# Substitutions in a nanobody against a bacterial phosphatase

The starting design is a nanobody modelled against a serine/threonine specific protein phosphatases domain-containing protein from Alphaproteobacteria.

Target sequence: MFGKLKGLFGTWENRIQGPGAEALAPEAPLYVVGDIHGRADLLRQALNLIEGHRDAGSGSAKTVFVGDYIDRGPESSKVLATLYSMQQSDPDRIICLKGNHESMLLEFVDDPAERGGRWLINGGSETLDSYGIEGLHPKSDAEDMMEAGDAMAAAMPEGLMKWLRALPLTYRSGNVIVTHAALDPDLSPEDQSDKVLLWGHREFLTRPREDEFWVAHGHTIMKQAHCHSSRIAVDTGAYRTETLTVAAIRQGGCEFLQTK

Starting nanobody: QVQLQESGGGLVQAGGSLRLSCAASGTIRNIIFMGWYRQAPGKEREFVAAIYSDGGTNYADSVKGRFTISRDNAKNTVYLQMNSLKPEDTAVYYCAVLERLYDDHENIMYWGQGTQVTVSS

Folding the sequences together gives this model.
Amino acid sequence: MFGKLKGLFGTWENRIQGPGAEALAPEAPLYVVGDIHGRADLLRQALNLIEGHRDAGSGSAKTVFVGDYIDRGPESSKVLATLYSMQQSDPDRIICLKGNHESMLLEFVDDPAERGGRWLINGGSETLDSYGIEGLHPKSDAEDMMEAGDAMAAAMPEGLMKWLRALPLTYRSGNVIVTHAALDPDLSPEDQSDKVLLWGHREFLTRPREDEFWVAHGHTIMKQAHCHSSRIAVDTGAYRTETLTVAAIRQGGCEFLQTK
Amino acid sequence: QVQLQESGGGLVQAGGSLRLSCAASGTIRNIIFMGWYRQAPGKEREFVAAIYSDGGTNYADSVKGRFTISRDNAKNTVYLQMNSLKPEDTAVYYCAVLERLYDDHENIMYWGQGTQVTVSS
């Protein structure tokens, strides 16, 4: 069954043509999970797919989540609690990156009056709802914004806010860089700005890098996940398509697992 | 809901010209860029050319000076004029559109089905 399913979905063996992906050289096998956006049901399914795919001897494999765990979907609080618990239990194998939606949440908590409207327009209302905080609108006054911010922070498990603030923006394994949105194609992985890493770069999709690095990323919704042009795109718009994508990356190749 | 319809591919002798067209239809709010990618047999898909909403353009080094991208805003159509074609330009050419769905917080990329360009020596 699984071998046939792999063949049907253009698995590693039936994969990207040409020499590009043959250059992939992570230090250990990677599972890179796309934008979840409050879909705890799809997160559970993706974790089951990863478990079924792992080799018996691949205890060194890492799982990297690209960010955008919250907003839009209905169960942001459950997604955060799940990821926090997983990382606390296995910090060497579970890596969670910060997405632009986590950055907006943190900005809201730090300055609710100035930052609340923007976040709420972008799906923050669903995140507040998942913590039992209802009735806040993008045009709510400053006192209501501050009260909601305080209530959300109080509703979060102890340590979760500190964990969110500490999320890294990149993860590097060999020649694979994982980030939420993009890298500037003219800059080395270590010289990237937070703005590019969280929000993207104009030429990321229209100018290939000239170095050896591959970039695994979310943020931009693709109809099909793909691995080409030194990019591994894993955001398939799960909150609206019900397809949550995982890239299984290993020496010499990349394969995709999907909840649909 | 964006649909991309490509045309203009075909067989041409080396040194010849072709003009590809891609019409974007459906509900389109904010286009970041329209462009072309190509995939030759046994090779990965690669960038060819893009035109941004502000009129800026970008080209792959392998096509600079030979290919010209242009756009008809009234028709939401992008064109690729391909001159001085070489056998190495043989590929399936894909139209791509990057749309901004919300402010700057969500982008979606759409692909066409592709049109074959074959350059004989």
């Amino acid at each position: 069954m699984f071998g046939k399913l792999k063949g049907l979905f253009g698995t590693w063996e039936n994969r990207i043509q040409g020499p590009g992906a043959e250059a992939l050289a992570p230090e250990a096998p990677l599972y890179v999970v796309g934008d979840i956006h409050g879909r705890a049901d799809l997160l559970r399914q993706a974790l089951n797919l990863i478990e079924g795919h792992r080799d018996a001897g691949s205890g060194s494999a890492k799982t990297v989540f690209v960010g955008d765990y919250i907003d839009r979907g209905p169960e942001s609080s459950k997604v955060l609690a799940t990821l926090y618990s997983m990382q606390q239990s296995d910090p060497d194998r579970i890596i969670c990156l910060k997405g632009n939606h986590e950055s907006m949440l943190l900005e809201f908590v730090d300055d609710p009056a100035e930052r609340g409207g923007r976040w709420l327009i972008n799906g923050g209302s669903e995140t507040l709802d998942s913590y039992g905080i209802e009735g806040l609108h993008p045009k709510s006054d400053a006192e209501d914004m501050m009260e909601a911010g305080d209530a959300m922070a109080a509703a979060m498990p102890e340590g979760l806010m500190k964990w969110l603030r500490a999320l890294p923006l990149t993860y590097r394994s060999g020649n694979v860089i994982v980030t939420h949105a993009a890298l500037d194609p003219d800059l080395s992985p270590e010289d990237q700005s937070d703005k590019v890493l969280l929000w993207g770069h104009r030429e990321f999709l229209t100018r290939p890098r000239e170095d050896e690095f591959w970039v695994a990323h979310g943020h931009t919704i693709m109809k099909q996940a793909h691995c080409h042009s030194s990019r591994i795109a894993v955001d398939t718009g799960a909150y609206r398509t019900e397809t949550l994508t995982v890239a299984a990356i290993r020496q010499g190749g990349c394969e995709f697992l999907q909840t649909k | 809901q964006v649909q991309l319809q490509e045309s203009g591919g075909g067989l041409v002798q080396a040194g010849g010209s072709l003009r590809l067209s891609c019409a974007a239809s459906g509900t389109i709010r904010n286009i970041i860029f329209m462009g072309w990618y190509r995939q030759a047999p046994g090779k990965e898909r690669e960038f060819v050319a893009a035109i941004y909403s502000d009129g800026g353009t970008n080209y792959a080094d392998s096509v600079k000076g030979r290919f010209t991208i242009s756009r008809d805003n009234a028709k939401n159509t992008v064109y690729l004029q391909m001159n001085s074609l070489k056998p190495e330009d043989t590929a399936v050419y894909y139209c791509a559109v990057l749309e901004r769905l919300y402010d700057d917080h969500e982008n979606i990329m759409y692909w066409g089905q592709g049109t074959q360009v074959t350059v004989s020596s």

Numbering runs sequentially along each chain and follows no antibody scheme. The nanobody's CDR3 pairs backbone to backbone with target I221 and reaches target R72, R118 and W199. CDR1, CDR2 and nearby framework residues settle around target R202, L205 and T206, while framework E44 and R45 meet target H228 and S229.

All structures and outcomes here are computed predictions, untested by experiment. Each step alters the working design, the best nanobody so far, and is compared with it.

## 1. G56S + Y102E

Q: What does G56S + Y102E do?

A: Predicted binding is essentially unchanged. In CDR2, S56 gains a hydrogen bond to target R202. In CDR3, Y102 rested against target R72, but E102 finds no steady partner despite its opposite charge. Gain and loss may cancel, and neither substitution is kept.

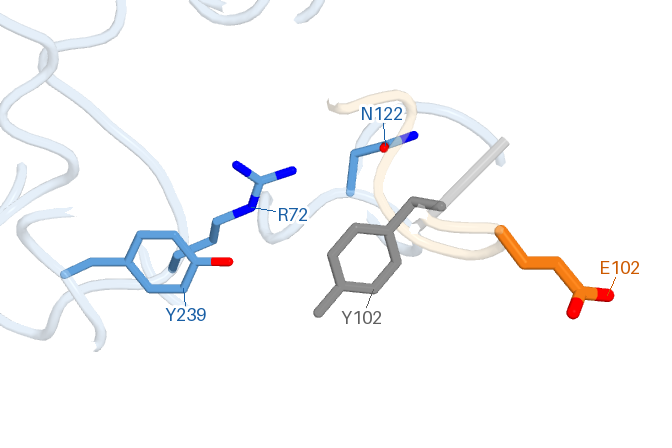
Y102E is shown with the old side chain gray, the new one orange, and target R72, N122 and Y239 blue. The close-ups each come from a single predicted structure, whose polar contacts are dashed; the text counts only contacts that most of the models share.

## 2. A50L + D104L

Q: How do the leucines of A50L + D104L fare?

A: Computed binding goes down sharply, and both are discarded. A50 in CDR2 sat against target T206, while D104 in CDR3 only grazed target W199 and H219. The variant cannot be placed reliably, so crowding by the larger L50 is only a guess.

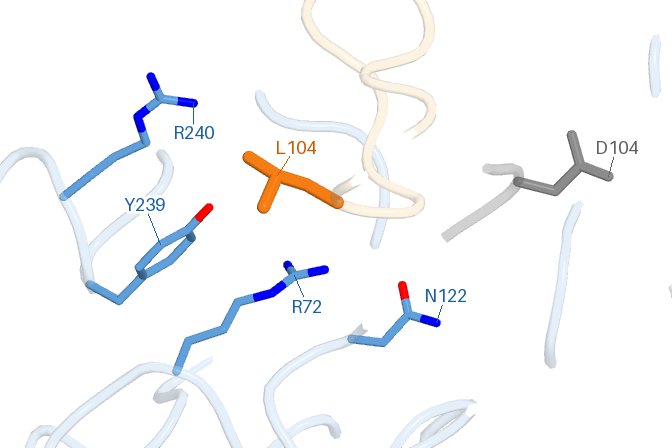
D104L is laid onto the earlier design's pose, with target R72, N122, Y239 and R240.

## 3. Y102I + Y110W

Q: What follows from Y102I + Y110W in CDR3?

A: The variant comes out about level in the prediction and is set aside. W110 reaches target K223, where the tyrosine had no lasting contact. However, I102 leaves target R72, and binder H105 loses its hydrogen bonds to target R118 and N122, possibly offsetting the gain.

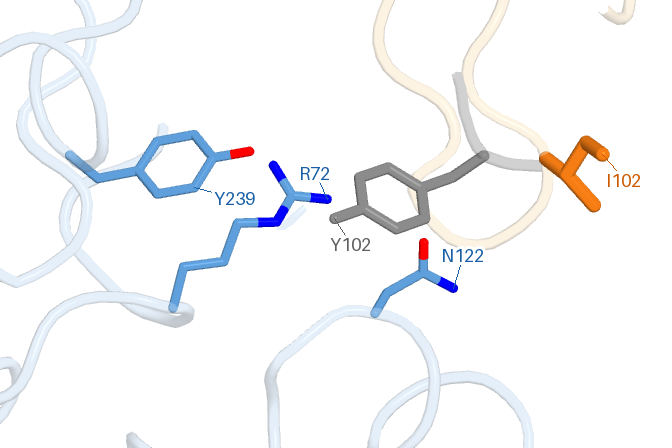
Y102I appears with target R72, N122 and Y239.

## 4. N58L + E106D

Q: How does N58L + E106D compare?

A: Predicted affinity rises, and both substitutions enter the working design. In CDR2, N58 hydrogen-bonded to the backbone of target T206, whereas L58 lies against target E203. The shorter D106 keeps the salt bridge to target R72, but loses target I221, Y239 and R240 and nears the like-charged target D68. Leucine's packing seems the likelier benefit, though it is not tested alone.

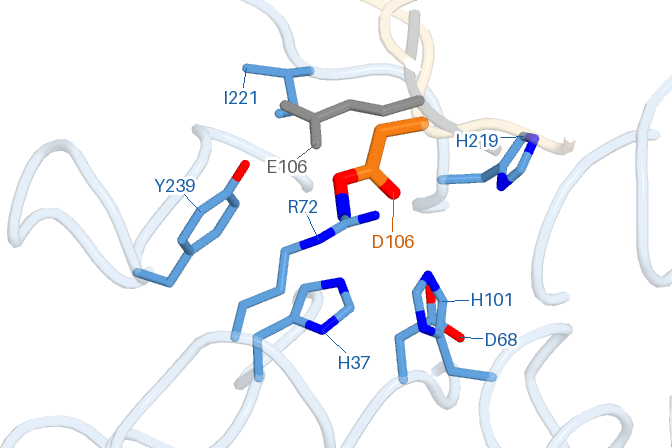
E106D is shown among target D68, R72, I221 and Y239.

## 5. L58I + D103Y

Q: What is the effect of L58I + D103Y?

A: This variant is expected to be a weaker binder and is dropped. I58 keeps the contact with target E203 and adds R207. Y103, replacing a CDR3 aspartate with no steady partner, meets target I121 and hydrogen-bonds through its backbone to target N122. These added contacts do not explain the decline.

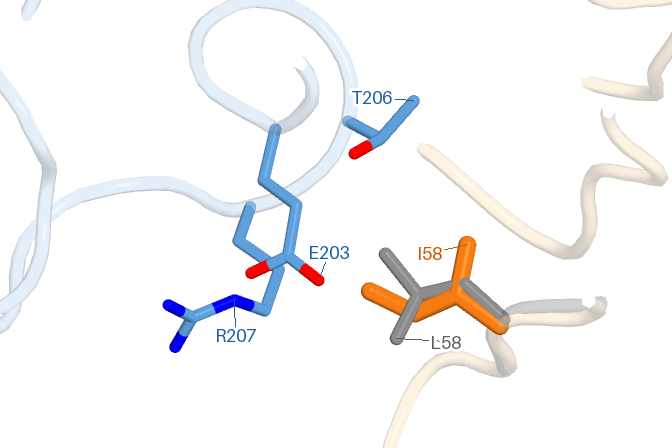
L58I appears beside target E203, T206 and R207.

## 6. L101I + D104G + D106E + N107Q

Q: What happens when CDR3 takes L101I + D104G + D106E + N107Q?

A: Predicted binding is improved, and the whole set is carried forward. The restored E106 again reaches target I221 and Y239 while holding R72. Q107 preserves the backbone pairing with target I221 and adds a hydrogen bond to target T220. G104 gives up the aspartate's salt bridge to target R118, and position 101 stays peripheral. Longer reach at 106 and 107 may help, but no single substitution can be credited.

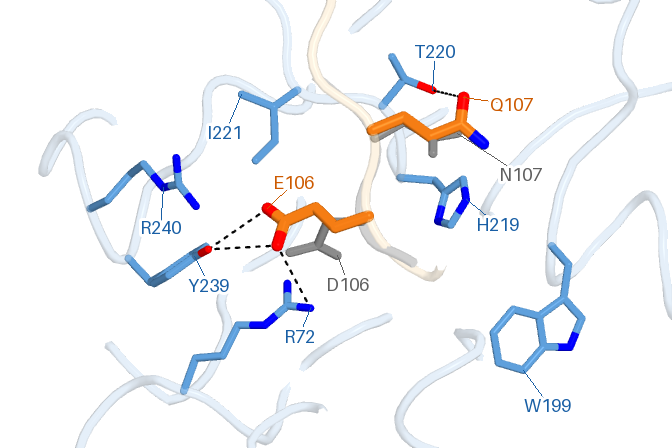
D106E and N107Q are shown with target R72, T220, I221 and Y239.

## 7. G56S + H105P

Q: Where does G56S + H105P leave the design?

A: Computed binding holds about steady, so the working design stays. S56 again hydrogen-bonds to target R202, which glycine only brushed. P105 keeps histidine's contact with target W199, adding packing against target N122 and a backbone hydrogen bond to target H219. The extra contacts bring no evident benefit.

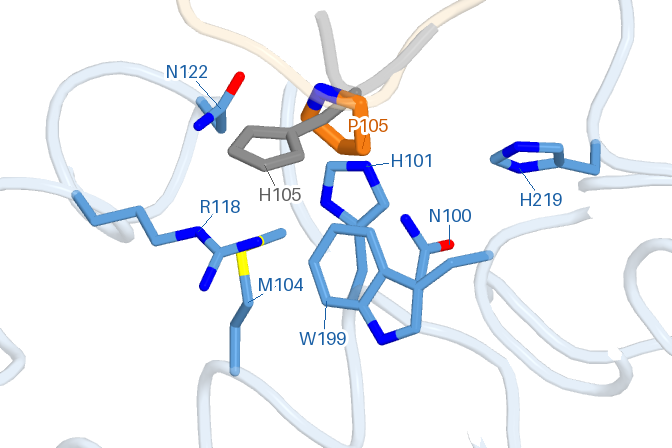
H105P appears among target R118, N122, W199 and H219.

## 8. I101L + E106D

Q: What comes of I101L + E106D?

A: Predicted affinity hardly moves, and the pair is not adopted. Either residue at 101 merely skims target R240. D106 trades the contacts with target I221 and Y239 for a hydrogen bond to target H101, retaining the salt bridge to target R72. This suggests that charge matters more than length at 106.

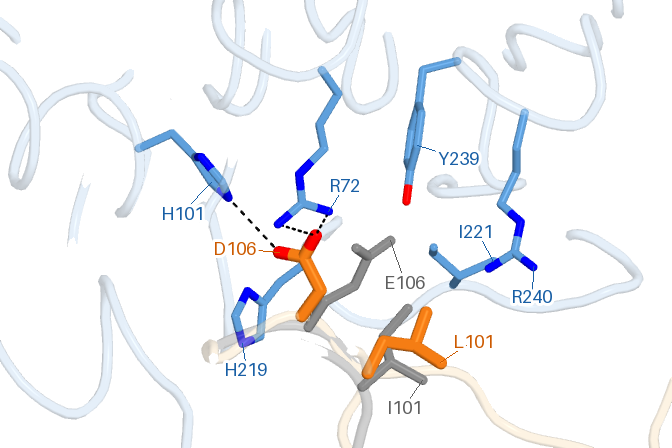
E106D and I101L are shown with target R72, H101, Y239 and R240.

## 9. I101D + Y102W + H105R + I108L

Q: How does CDR3 respond to I101D + Y102W + H105R + I108L?

A: The variant comes out behind in the prediction and is discarded. W102 loses tyrosine's contact with target R72. R105 still touches target W199 but brings a positive charge near target R118, a plausible source of repulsion. D101 remains marginal, and L108 meets target I221 as isoleucine did.

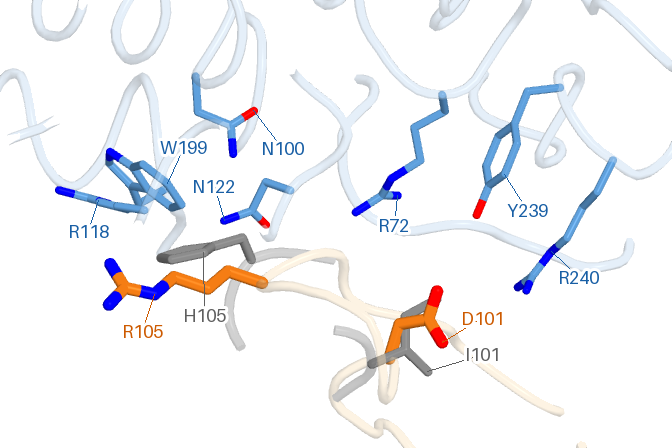
H105R and I101D appear with target R72, R118, W199 and Y239.

## 10. F33A + E106Q

Q: What does F33A + E106Q change?

A: Predicted binding is greatly reduced, and neither is kept. In CDR1, A33 cannot reach target T206 as the ring did. Binder Y52 also loses its hydrogen bond to T206, and binder L98 its packing against target L205. Neutral Q106 holds target R72 with a hydrogen bond instead of a salt bridge. Lost bulk and lost charge could both contribute.

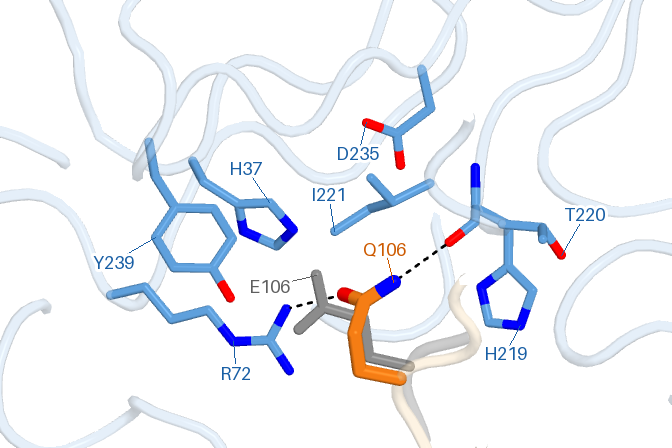
E106Q is shown beside target R72, H219, I221 and Y239.

## 11. Y52L + L98V + Y102K + D103T

Q: How does Y52L + L98V + Y102K + D103T perform?

A: Predicted affinity falls steeply, leaving the working design in place. L52 lacks tyrosine's hydrogen bonds to target T206 and the R202 backbone, and the smaller V98 scarcely reaches target L205. K102 replaces packing against target R72 with a like charge, while position 103 stays marginal. The cost may be shared among several substitutions.

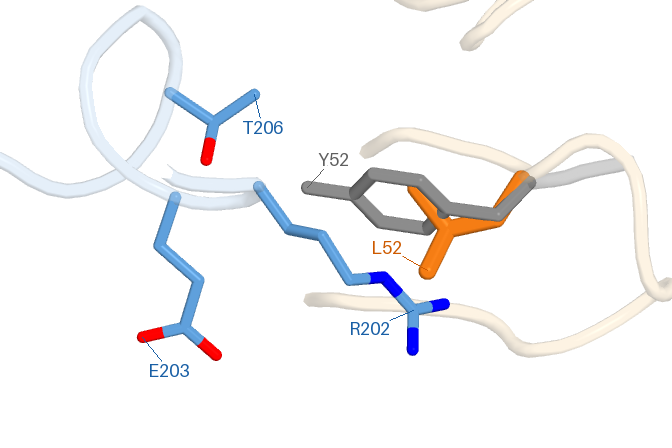
Y52L appears with target R202, E203 and T206.

## 12. Y52V + G56W + H105E + M109W

Q: What results from Y52V + G56W + H105E + M109W?

A: The variant is expected to be a much weaker binder and is dropped. Previously, Y52 engaged target R202 and T206, G56 brushed R202, H105 touched target W199, and M109 lay along target I221 and M222. No dependable placement emerges for the variant, so contacts cannot identify the cause.

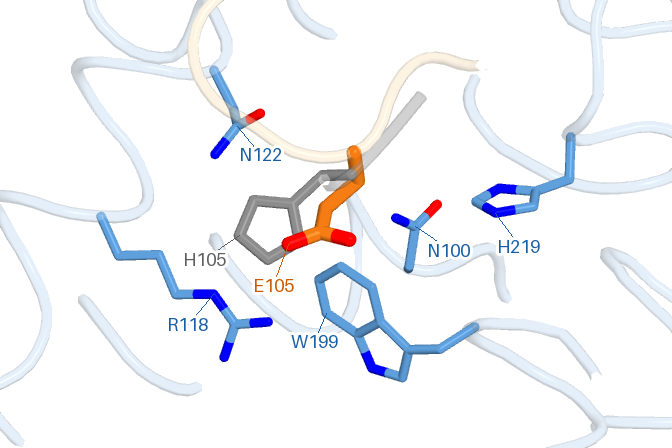
H105E is shown with target R118, N122 and W199.

## 13. Y102D + H105D

Q: What do the aspartates of Y102D + H105D do?

A: Computed binding goes up, and both join the working design. D102 replaces packing against target R72 with a salt bridge. D105 keeps the contact with target W199, adding a salt bridge to target R118 and hydrogen bonds to target N122. Complementing the arginines probably helps, although geometry seems to matter too, since E102 formed no bridge in step 1.

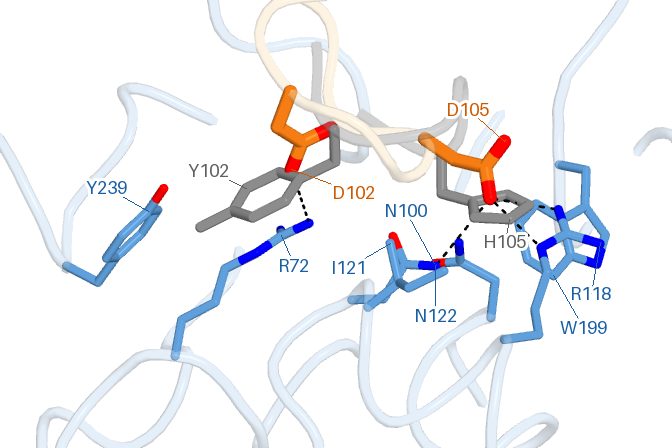
H105D and Y102D appear among target R72, R118, N122 and W199.

## 14. Y52D + D102W

Q: How does Y52D + D102W turn out?

A: It comes out far behind in the prediction and is discarded. D52 exchanges tyrosine's packing and hydrogen bonds for a salt bridge to target R202, while binder D54 loses its own bridge there. W102 gives up the bridge to target R72. The nanobody also shifts, losing contacts at L58 and E106, which suggests a wider disruption.

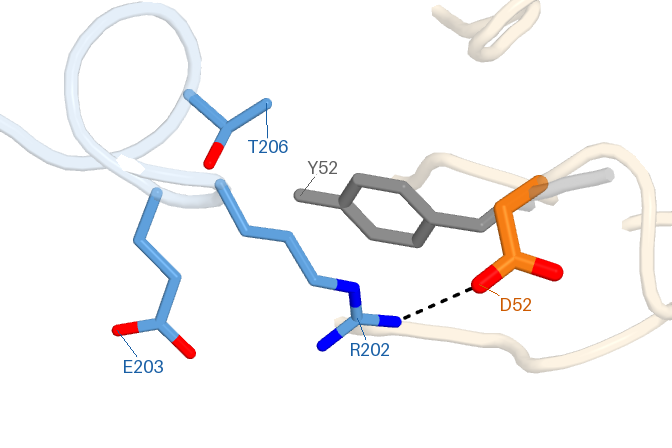
Y52D is shown beside target R202, E203 and T206.

## The final design and what the target favors

The best design comes from step 13 and is far ahead of the start in predicted binding, with a confidently modelled interface. It carries N58L + L101I + Y102D + D104G + H105D + N107Q.

Final nanobody: QVQLQESGGGLVQAGGSLRLSCAASGTIRNIIFMGWYRQAPGKEREFVAAIYSDGGTLYADSVKGRFTISRDNAKNTVYLQMNSLKPEDTAVYYCAVLERIDDGDEQIMYWGQGTQVTVSS

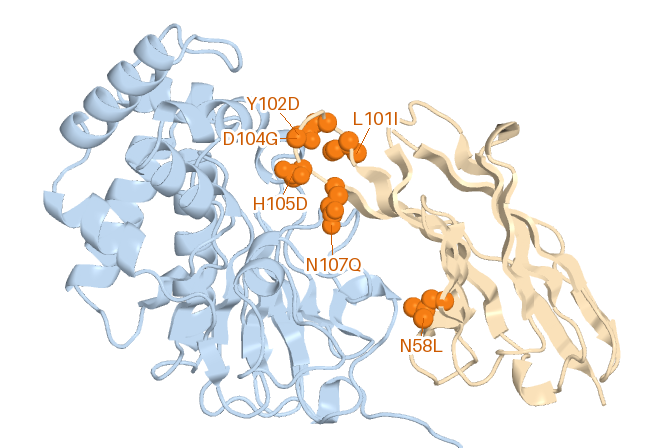
The whole final complex shows the target in pale blue and the binder in pale orange, with side chains that differ from the start as orange spheres.

The predictions favor an acidic CDR3 facing the target's arginines: aspartate at 102 and either acid at 106 for R72, and aspartate at 105 for R118. Binder Q107 and M109 pair with the backbone of target I221, with I108 packed alongside.

Around target R202 to R207, they favor the aromatic F33 and Y52, leucines at 58 and 98, and acidic D54. Framework Y37, E44, R45 and F47 also contact the target but are never varied.

Since substitutions always come in groups, the cautions are inferences. The predictions argue against positive charge at 102 or 105, tryptophan at 102, a neutral residue at 106, and smaller side chains at 33 or 98. They particularly favor keeping Y52, with its ring and hydroxyl, as every variant that replaces it falls far behind.